Nanobody designs against the cell division protein ZapA

The starting design was a 112-residue nanobody modelled against ZapA from Bacteria candidate phyla. All structures and binding outcomes here came from computational prediction, not measurement.

Target sequence: MSSRVELTLLGQTLTVRTEASEGYVRTLARYLETRVATLHESGVQDPSKALLLAALDITDELFRAREDKDKTAGDVGARLGALLTLLEQATPKPP

Starting nanobody: EVQLVESGGGLVQAGGSLRLSCVASGITVEDSYLAWYRQPPGNERDWVATIGTLLTYYADSVKGRFTVSRDNAKNTLYLQMNSLEPEDTATYYCWDYPNNIWGQGTLVTVSS

This is the structural model for those sequences.
Amino acid sequence: MSSRVELTLLGQTLTVRTEASEGYVRTLARYLETRVATLHESGVQDPSKALLLAALDITDELFRAREDKDKTAGDVGARLGALLTLLEQATPKPP
Amino acid sequence: EVQLVESGGGLVQAGGSLRLSCVASGITVEDSYLAWYRQPPGNERDWVATIGTLLTYYADSVKGRFTVSRDNAKNTLYLQMNSLEPEDTATYYCWDYPNNIWGQGTLVTVSS
């Protein structure tokens, strides 16, 4: 059974369908936002570049964590890629 | 169309305080991911602070002195600057992350 979590992340309103708790989803969102914000301090100002670099950083972190436990890197990496594609700028609501 | 208009800049003595405003239209500040940047004379634009719906972030150089806040009723972003130093002299810009829109800036000059 899945539920819908609505949140605003990086200025975009998202509805995430998940079996995870709302609190967990918000924890994931905060993690991503923190990574993007850290890149601003490092001089990465372009929004698309900042998001892509944050995604790469998190993916690298994931792959290294999986090498410590498990060799099934392909499946998780593909799902993360799909999620990061959903972070593309959504169409803003018309005024 | 998204527009950002900064105001509140001026001349202030070192140790003083100043509050900048960024009035937004075309977006709702409450739901936004907005930032303050500054461009010192003759230099590149540097990140100052970011406010998202989840957390607020500051450059190390301004932590403890600057505070970002929102006034949702006025659709306005603020930057409260305390304990100002001559190195804070710059044109300050408001920036909207998802649309990559900049305001025209407001000049802050800190004299010693």

Numbering ran sequentially along each chain, without an antibody scheme. The binder's CDR2 lay along the target helix around Glu33, with CDR1 alongside. CDR3 reached the target's Leu10, Val36 and Pro47, and the framework met its His40, Glu41 and Gln45. Each candidate carried mutations in the binder and was compared with the incumbent, the best design up to that point.

Candidate 1 changed serine 32 to proline in CDR1, where the serine had grazed the target's Gly11. The model predicted impaired binding and found no reliable pose. Proline may have distorted the loop, and the starting design remained the incumbent.

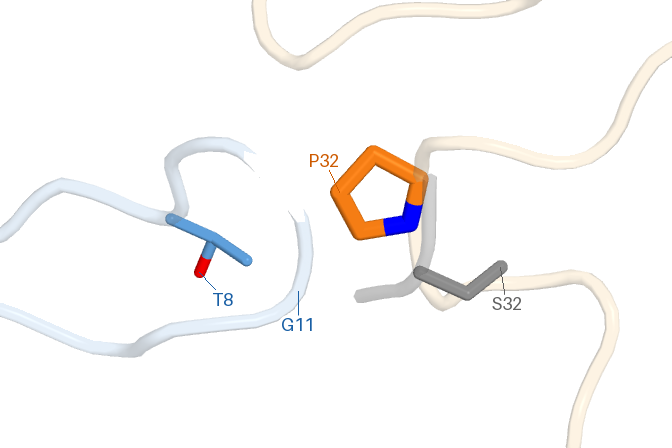
Serine 32 to proline is shown near target Thr8 and Gly11, with the old side chain gray, the new one orange and target residues blue. Only one of the repeated predictions is pictured each time, with dashes for its possible hydrogen bonds; the discussion ignores those that don't recur across predictions.

Candidate 2 changed asparagine 99 to glutamine at a CDR3 position without lasting target contact. With this mutation, predicted binding stayed put. The longer amide found no steady partner either and was not kept.

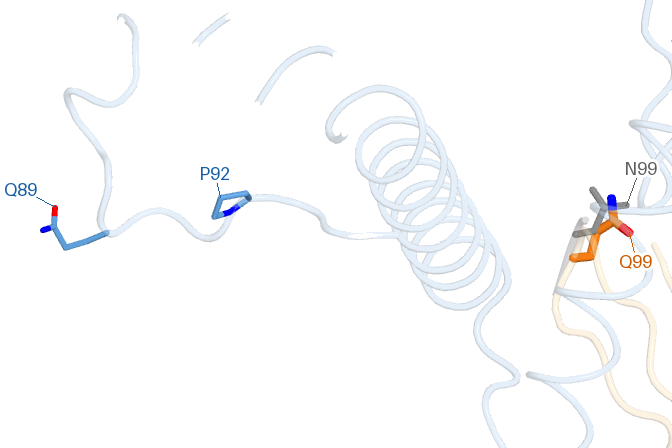
Asparagine 99 to glutamine is shown with target Gln89 and Pro92.

Candidate 3 changed leucine 55 to phenylalanine in CDR2. The leucine had rested against the target's Arg30, its backbone hydrogen-bonded to Glu33. This sequence was predicted to bind more loosely and was dropped. Its placement was uncertain; the ring may have been too bulky beside the helix.

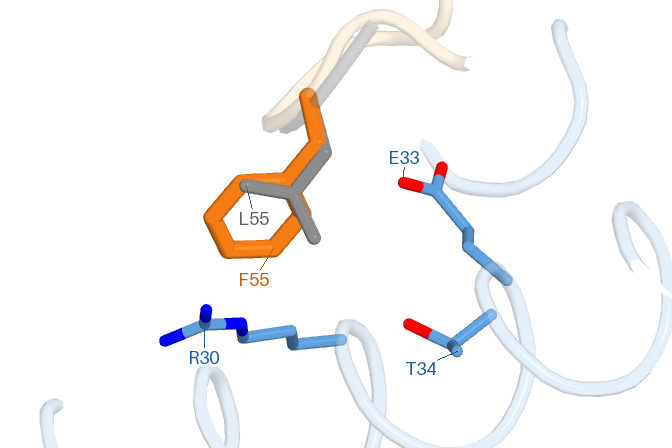
Leucine 55 to phenylalanine is shown with target Arg30, Glu33 and Thr34.

Candidate 4 changed tyrosine 57 to arginine in CDR2. The tyrosine had hydrogen-bonded to the target's Glu33 and lain against Thr34 and Ala37. The model predicted greatly improved binding, making this the incumbent. Arginine formed a salt bridge with the target's Glu41, while the binder's Tyr37 gained hydrogen bonds to target His40. These gains apparently outweighed the contacts lost at binder Trp47, Leu55 and position 57 itself.

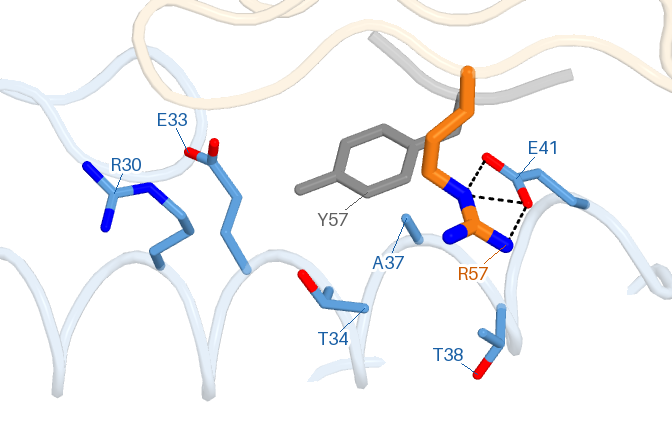
Tyrosine 57 to arginine is shown with target Glu33, Ala37 and Glu41.

Candidate 5 changed leucine 54 to tyrosine and leucine 55 to glycine. Both leucines had touched the target's Glu33, the first also meeting Ala29 and Arg30. Predicted binding went up, and both mutations were carried forward. Tyrosine kept that packing and hydrogen-bonded to the target's Thr8 backbone, while glycine made no steady contact. The binder's backbone gained hydrogen bonds to target Arg30 and Glu33, suggesting a better-seated loop, though neither mutation could be credited alone.

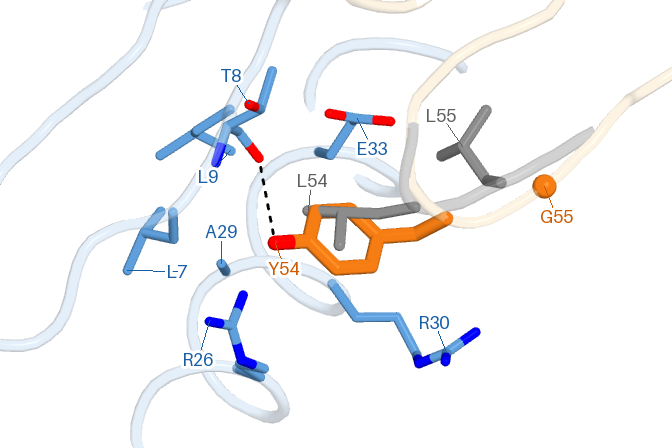
Leucine 54 to tyrosine and leucine 55 to glycine are shown with target Thr8, Arg30 and Glu33.

Candidate 6 changed tyrosine 54 to alanine, removing the ring that reached the target's Thr8 and Ala29. This sequence was predicted to bind about as tightly, and the incumbent stayed. Alanine still touched the target's Arg30 and kept the backbone hydrogen bond to Glu33, so the ring appeared dispensable.

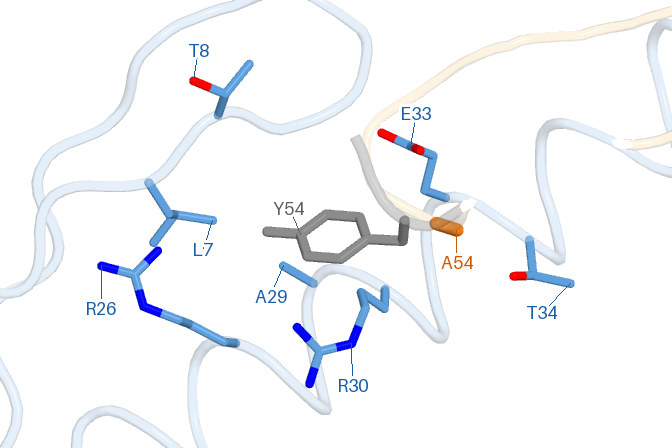
Tyrosine 54 to alanine is shown with target Thr8, Arg30 and Glu33.

Candidate 7 changed tyrosine 33 to asparagine in CDR1. The tyrosine had packed against the target's Leu10, Glu33 and His40 and hydrogen-bonded to the histidine. The model predicted severely impaired binding, with no dependable pose, and the mutation was discarded. A short amide probably could not span those residues.

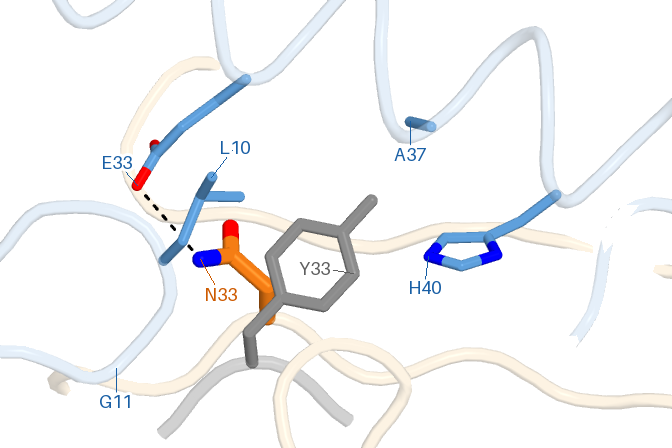
Tyrosine 33 to asparagine is shown with target Leu10, Glu33 and His40.

Candidate 8 changed aspartate 31 to phenylalanine and arginine 57 to glycine. The aspartate had brushed the target's Thr8 and Gly11; the arginine had met Ala37 and paired with Glu41. Predicted binding fell sharply, so neither was kept. Phenylalanine remained peripheral, glycine made no steady contact, and the binder's Tyr33 and Tyr37 lost their hydrogen bonds to target His40. Removing the arginine seemed the likelier cause, though it was not isolated.

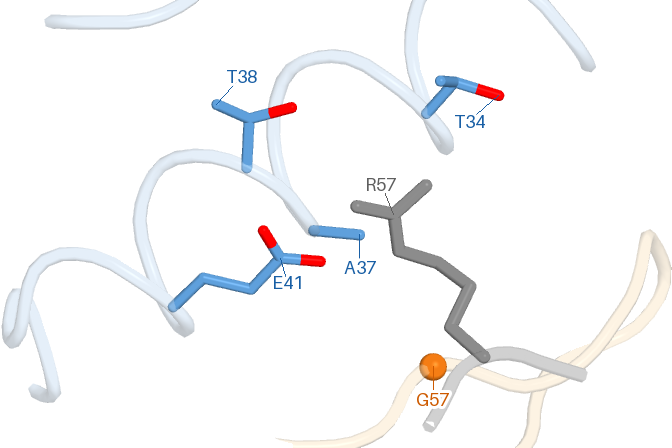
Arginine 57 to glycine is shown with target Ala37 and Glu41.

Candidate 9 changed tyrosine 33 to serine and asparagine 100 to tyrosine. The old residues had touched the target's Leu10, Glu33 and His40, and its Pro47, respectively. This sequence was predicted to bind far more loosely and was rejected. It could not be placed reliably, echoing candidate 7, although either mutation could have contributed.

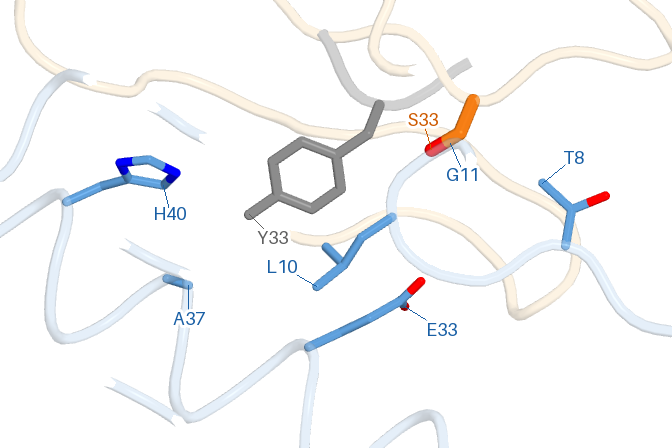
Tyrosine 33 to serine is shown with target Leu10, Glu33 and His40.

Candidate 10 changed tyrosine 54 to leucine and tyrosine 97 to phenylalanine. The first tyrosine had met the target's Thr8 and Ala29, Arg30 and Glu33; the second, in CDR3, had packed against Leu10, Val36 and Pro47 and hydrogen-bonded to the Pro47 backbone. The model predicted impaired binding, and the incumbent stood. Both replacements still packed, but the hydrogen bonds from both positions vanished, as did the one from binder Thr53 to target Glu33. Those losses may jointly have explained the decline.

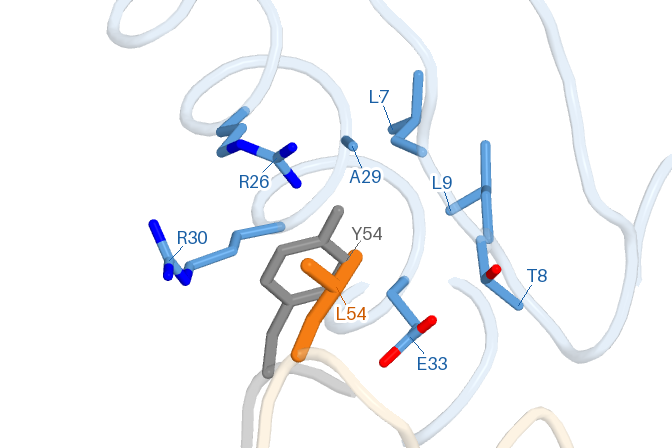
Tyrosine 54 to leucine is shown with target Thr8, Leu9 and Glu33.

Candidate 11 changed threonine 50 to tyrosine and tyrosine 97 to valine. The threonine had touched the target's His40 and hydrogen-bonded to Glu41; the tyrosine had lain among Leu10, Val36 and Pro47. Predicted binding dropped steeply, and the pair was discarded. No credible pose emerged, perhaps through crowding at position 50, lost packing at 97, or both.

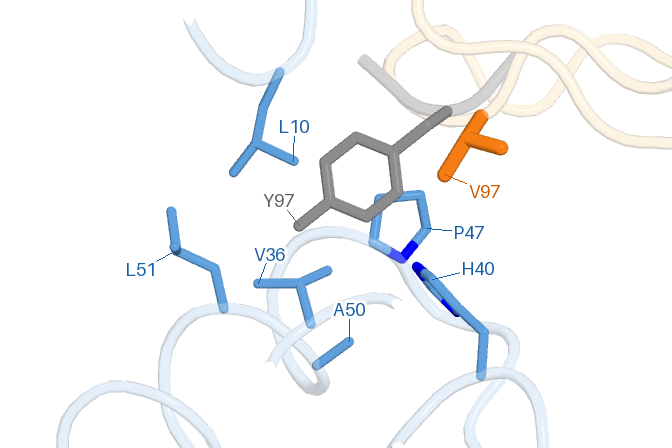
Tyrosine 97 to valine is shown with target Leu10, Val36 and Pro47.

Candidate 12 changed tyrosine 97 to tryptophan and proline 98 to phenylalanine. The tyrosine had bonded to the target's Pro47 backbone, and the proline had touched Gly11 and Gln12. This sequence was predicted to bind much more loosely and was dropped. Tryptophan kept the packing without the hydrogen bond, and phenylalanine met only target Gln12. Losing proline may also have loosened the loop.

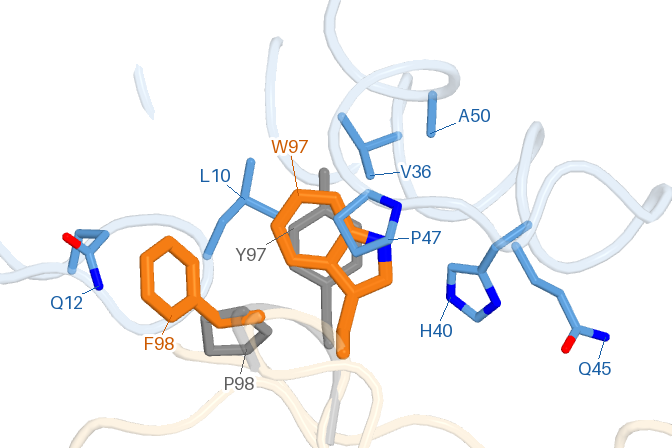
Tyrosine 97 to tryptophan and proline 98 to phenylalanine are shown with target Leu10, Gln12 and Pro47.

Candidate 13 changed arginine 57 to asparagine and tyrosine 97 to leucine, replacing the partners of the target's Glu41 and Pro47. The model predicted heavily impaired binding, leaving the incumbent in place. The pose was uncertain, plausibly because both side chains had been shortened at once.

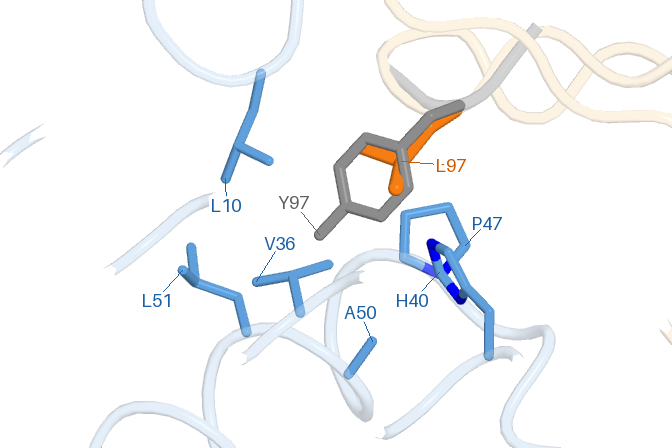
Tyrosine 97 to leucine is shown with target Leu10, Val36 and Pro47.

Candidate 14 changed threonine 53 to histidine and tyrosine 97 to serine. The threonine's backbone had hydrogen-bonded to the target's Glu33, and the tyrosine's ring had met Leu10, Val36 and Pro47. Predicted binding went far down, with no trustworthy pose, and neither was retained. Serine's hydroxyl probably lacked the reach, though histidine's share was unknown.

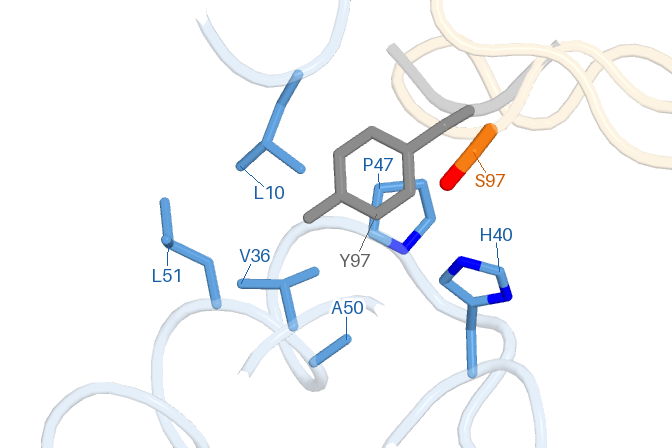
Tyrosine 97 to serine is laid onto the incumbent's pose beside target Leu10, Val36 and Pro47.

Candidate 15 changed serine 32 to leucine and tyrosine 54 to tryptophan. The serine had skimmed the target's Gly11, and the tyrosine had hydrogen-bonded to Thr8, Arg30 and Glu33. This sequence was predicted to bind more loosely and was set aside. Leucine stayed marginal, while tryptophan packed without those bonds. Since alanine had been tolerated, displacement of the binder's backbone seemed a likelier reason than the missing hydroxyl, but leucine could also have mattered.

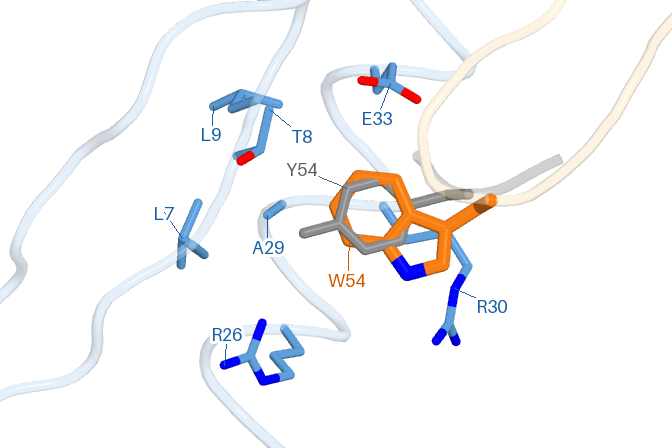
Tyrosine 54 to tryptophan is shown with target Thr8, Arg30 and Glu33.

Candidate 16 changed tyrosine 97 to threonine, removing the ring that lay against the target's Leu10, Val36 and Pro47. The model predicted greatly impaired binding and could not settle on a pose. This lone mutation, which was not kept, suggested that a hydroxyl could not substitute without the ring's bulk and reach.

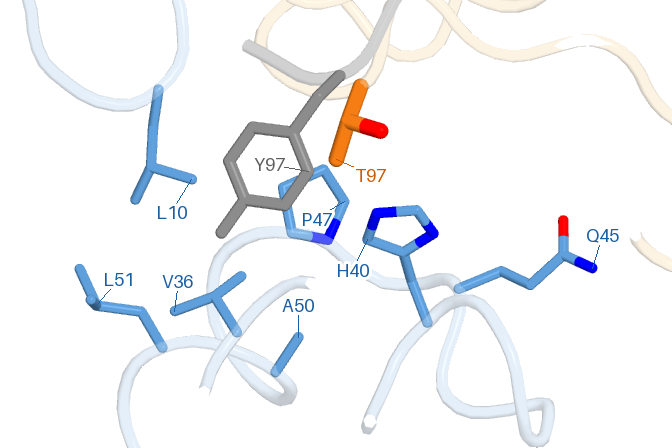
Tyrosine 97 to threonine is laid onto the incumbent's pose beside target Leu10, Val36 and Pro47.

Candidate 17 changed threonine 53 to arginine, where the binder's backbone had hydrogen-bonded to the target's Glu33. Predicted binding went down, and threonine stayed. The backbone bond survived, but no salt bridge formed, and the binder's Tyr37 and Thr50 lost contacts with target His40. The long side chain may have shifted the binder.

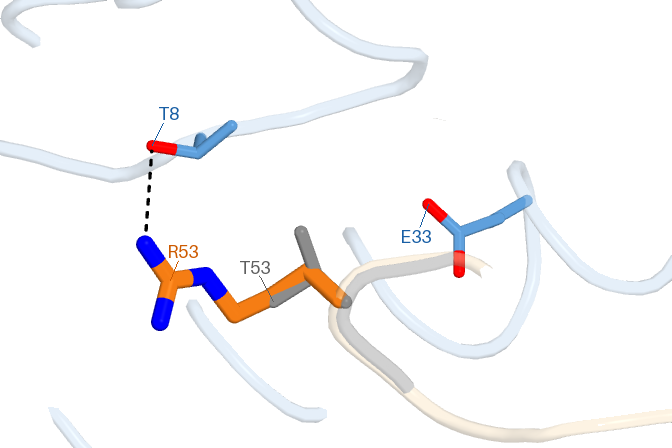
Threonine 53 to arginine is shown with target Thr8 and Glu33.

Candidate 18 changed tyrosine 33 to leucine, replacing a partner of the target's Leu10, Glu33 and His40. This sequence was predicted to bind more loosely and was rejected. Leucine touched target Glu33 and Ala37 but missed Leu10 and His40, and binder Asp31 gained a backbone hydrogen bond to target Gly11. The decline was milder than with asparagine, suggesting that hydrophobic bulk partly replaced the ring.

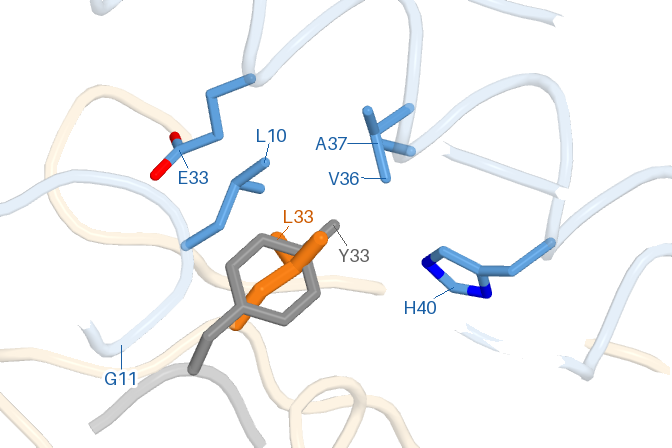
Tyrosine 33 to leucine is shown with target Glu33, Ala37 and His40.

Candidate 19 changed arginine 57 to tyrosine, giving up the salt bridge to the target's Glu41. The model predicted improved binding, and this became the incumbent. Tyrosine regained its hydrogen bond to target Glu33 and its packing on Thr34. The binder's Gly55 backbone also bonded to that glutamate, and binder Trp47 replaced Tyr37 and Thr50 against target His40. The reversal of candidate 4's preference suggested that the remodelled positions 54 and 55 had changed what suited position 57.

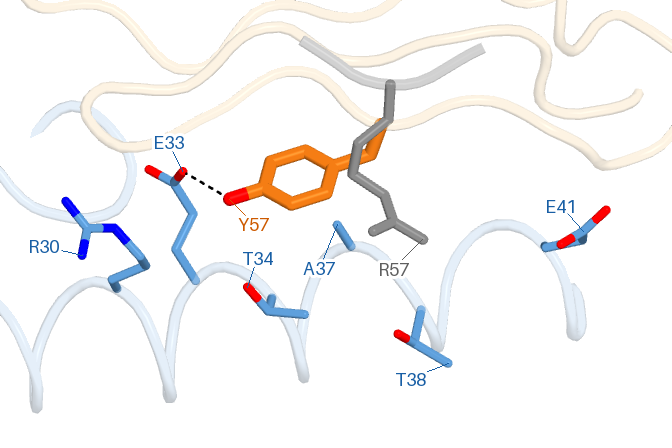
Arginine 57 to tyrosine is shown with target Glu33, Thr34 and Glu41.

Candidate 19 was the best design overall, with a confidently modelled interface and far better predicted binding than the start. It differed only by leucine 54 to tyrosine and leucine 55 to glycine.

Final nanobody: EVQLVESGGGLVQAGGSLRLSCVASGITVEDSYLAWYRQPPGNERDWVATIGTYGTYYADSVKGRFTVSRDNAKNTLYLQMNSLEPEDTATYYCWDYPNNIWGQGTLVTVSS

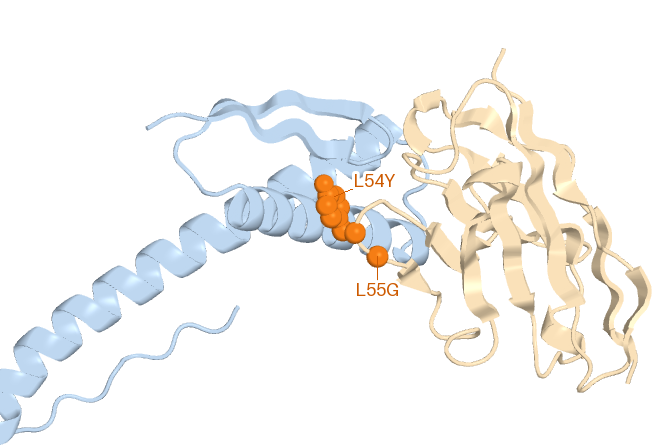
The final complex is shown with the target pale blue, the binder pale orange and side chains that differ from the start as orange spheres.

For this target, the predictions favored tyrosine at two binder positions: 33, spanning the target's Leu10, Glu33 and His40, and 97, packing against Leu10 and Val36 while hydrogen-bonding to the Pro47 backbone. They also favored a CDR2 whose backbone at 53 to 55 could hydrogen-bond to target Glu33, with threonine at 53, tyrosine or alanine at 54, and glycine at 55. Binder position 57 suited a long hydrogen-bond donor: arginine toward target Glu41 beside the original leucines, and tyrosine toward target Glu33 beside Tyr54 and Gly55. The predictions argued against shrinking binder position 33 or 97, against proline at 32, and against bulky replacements at 53 or 55.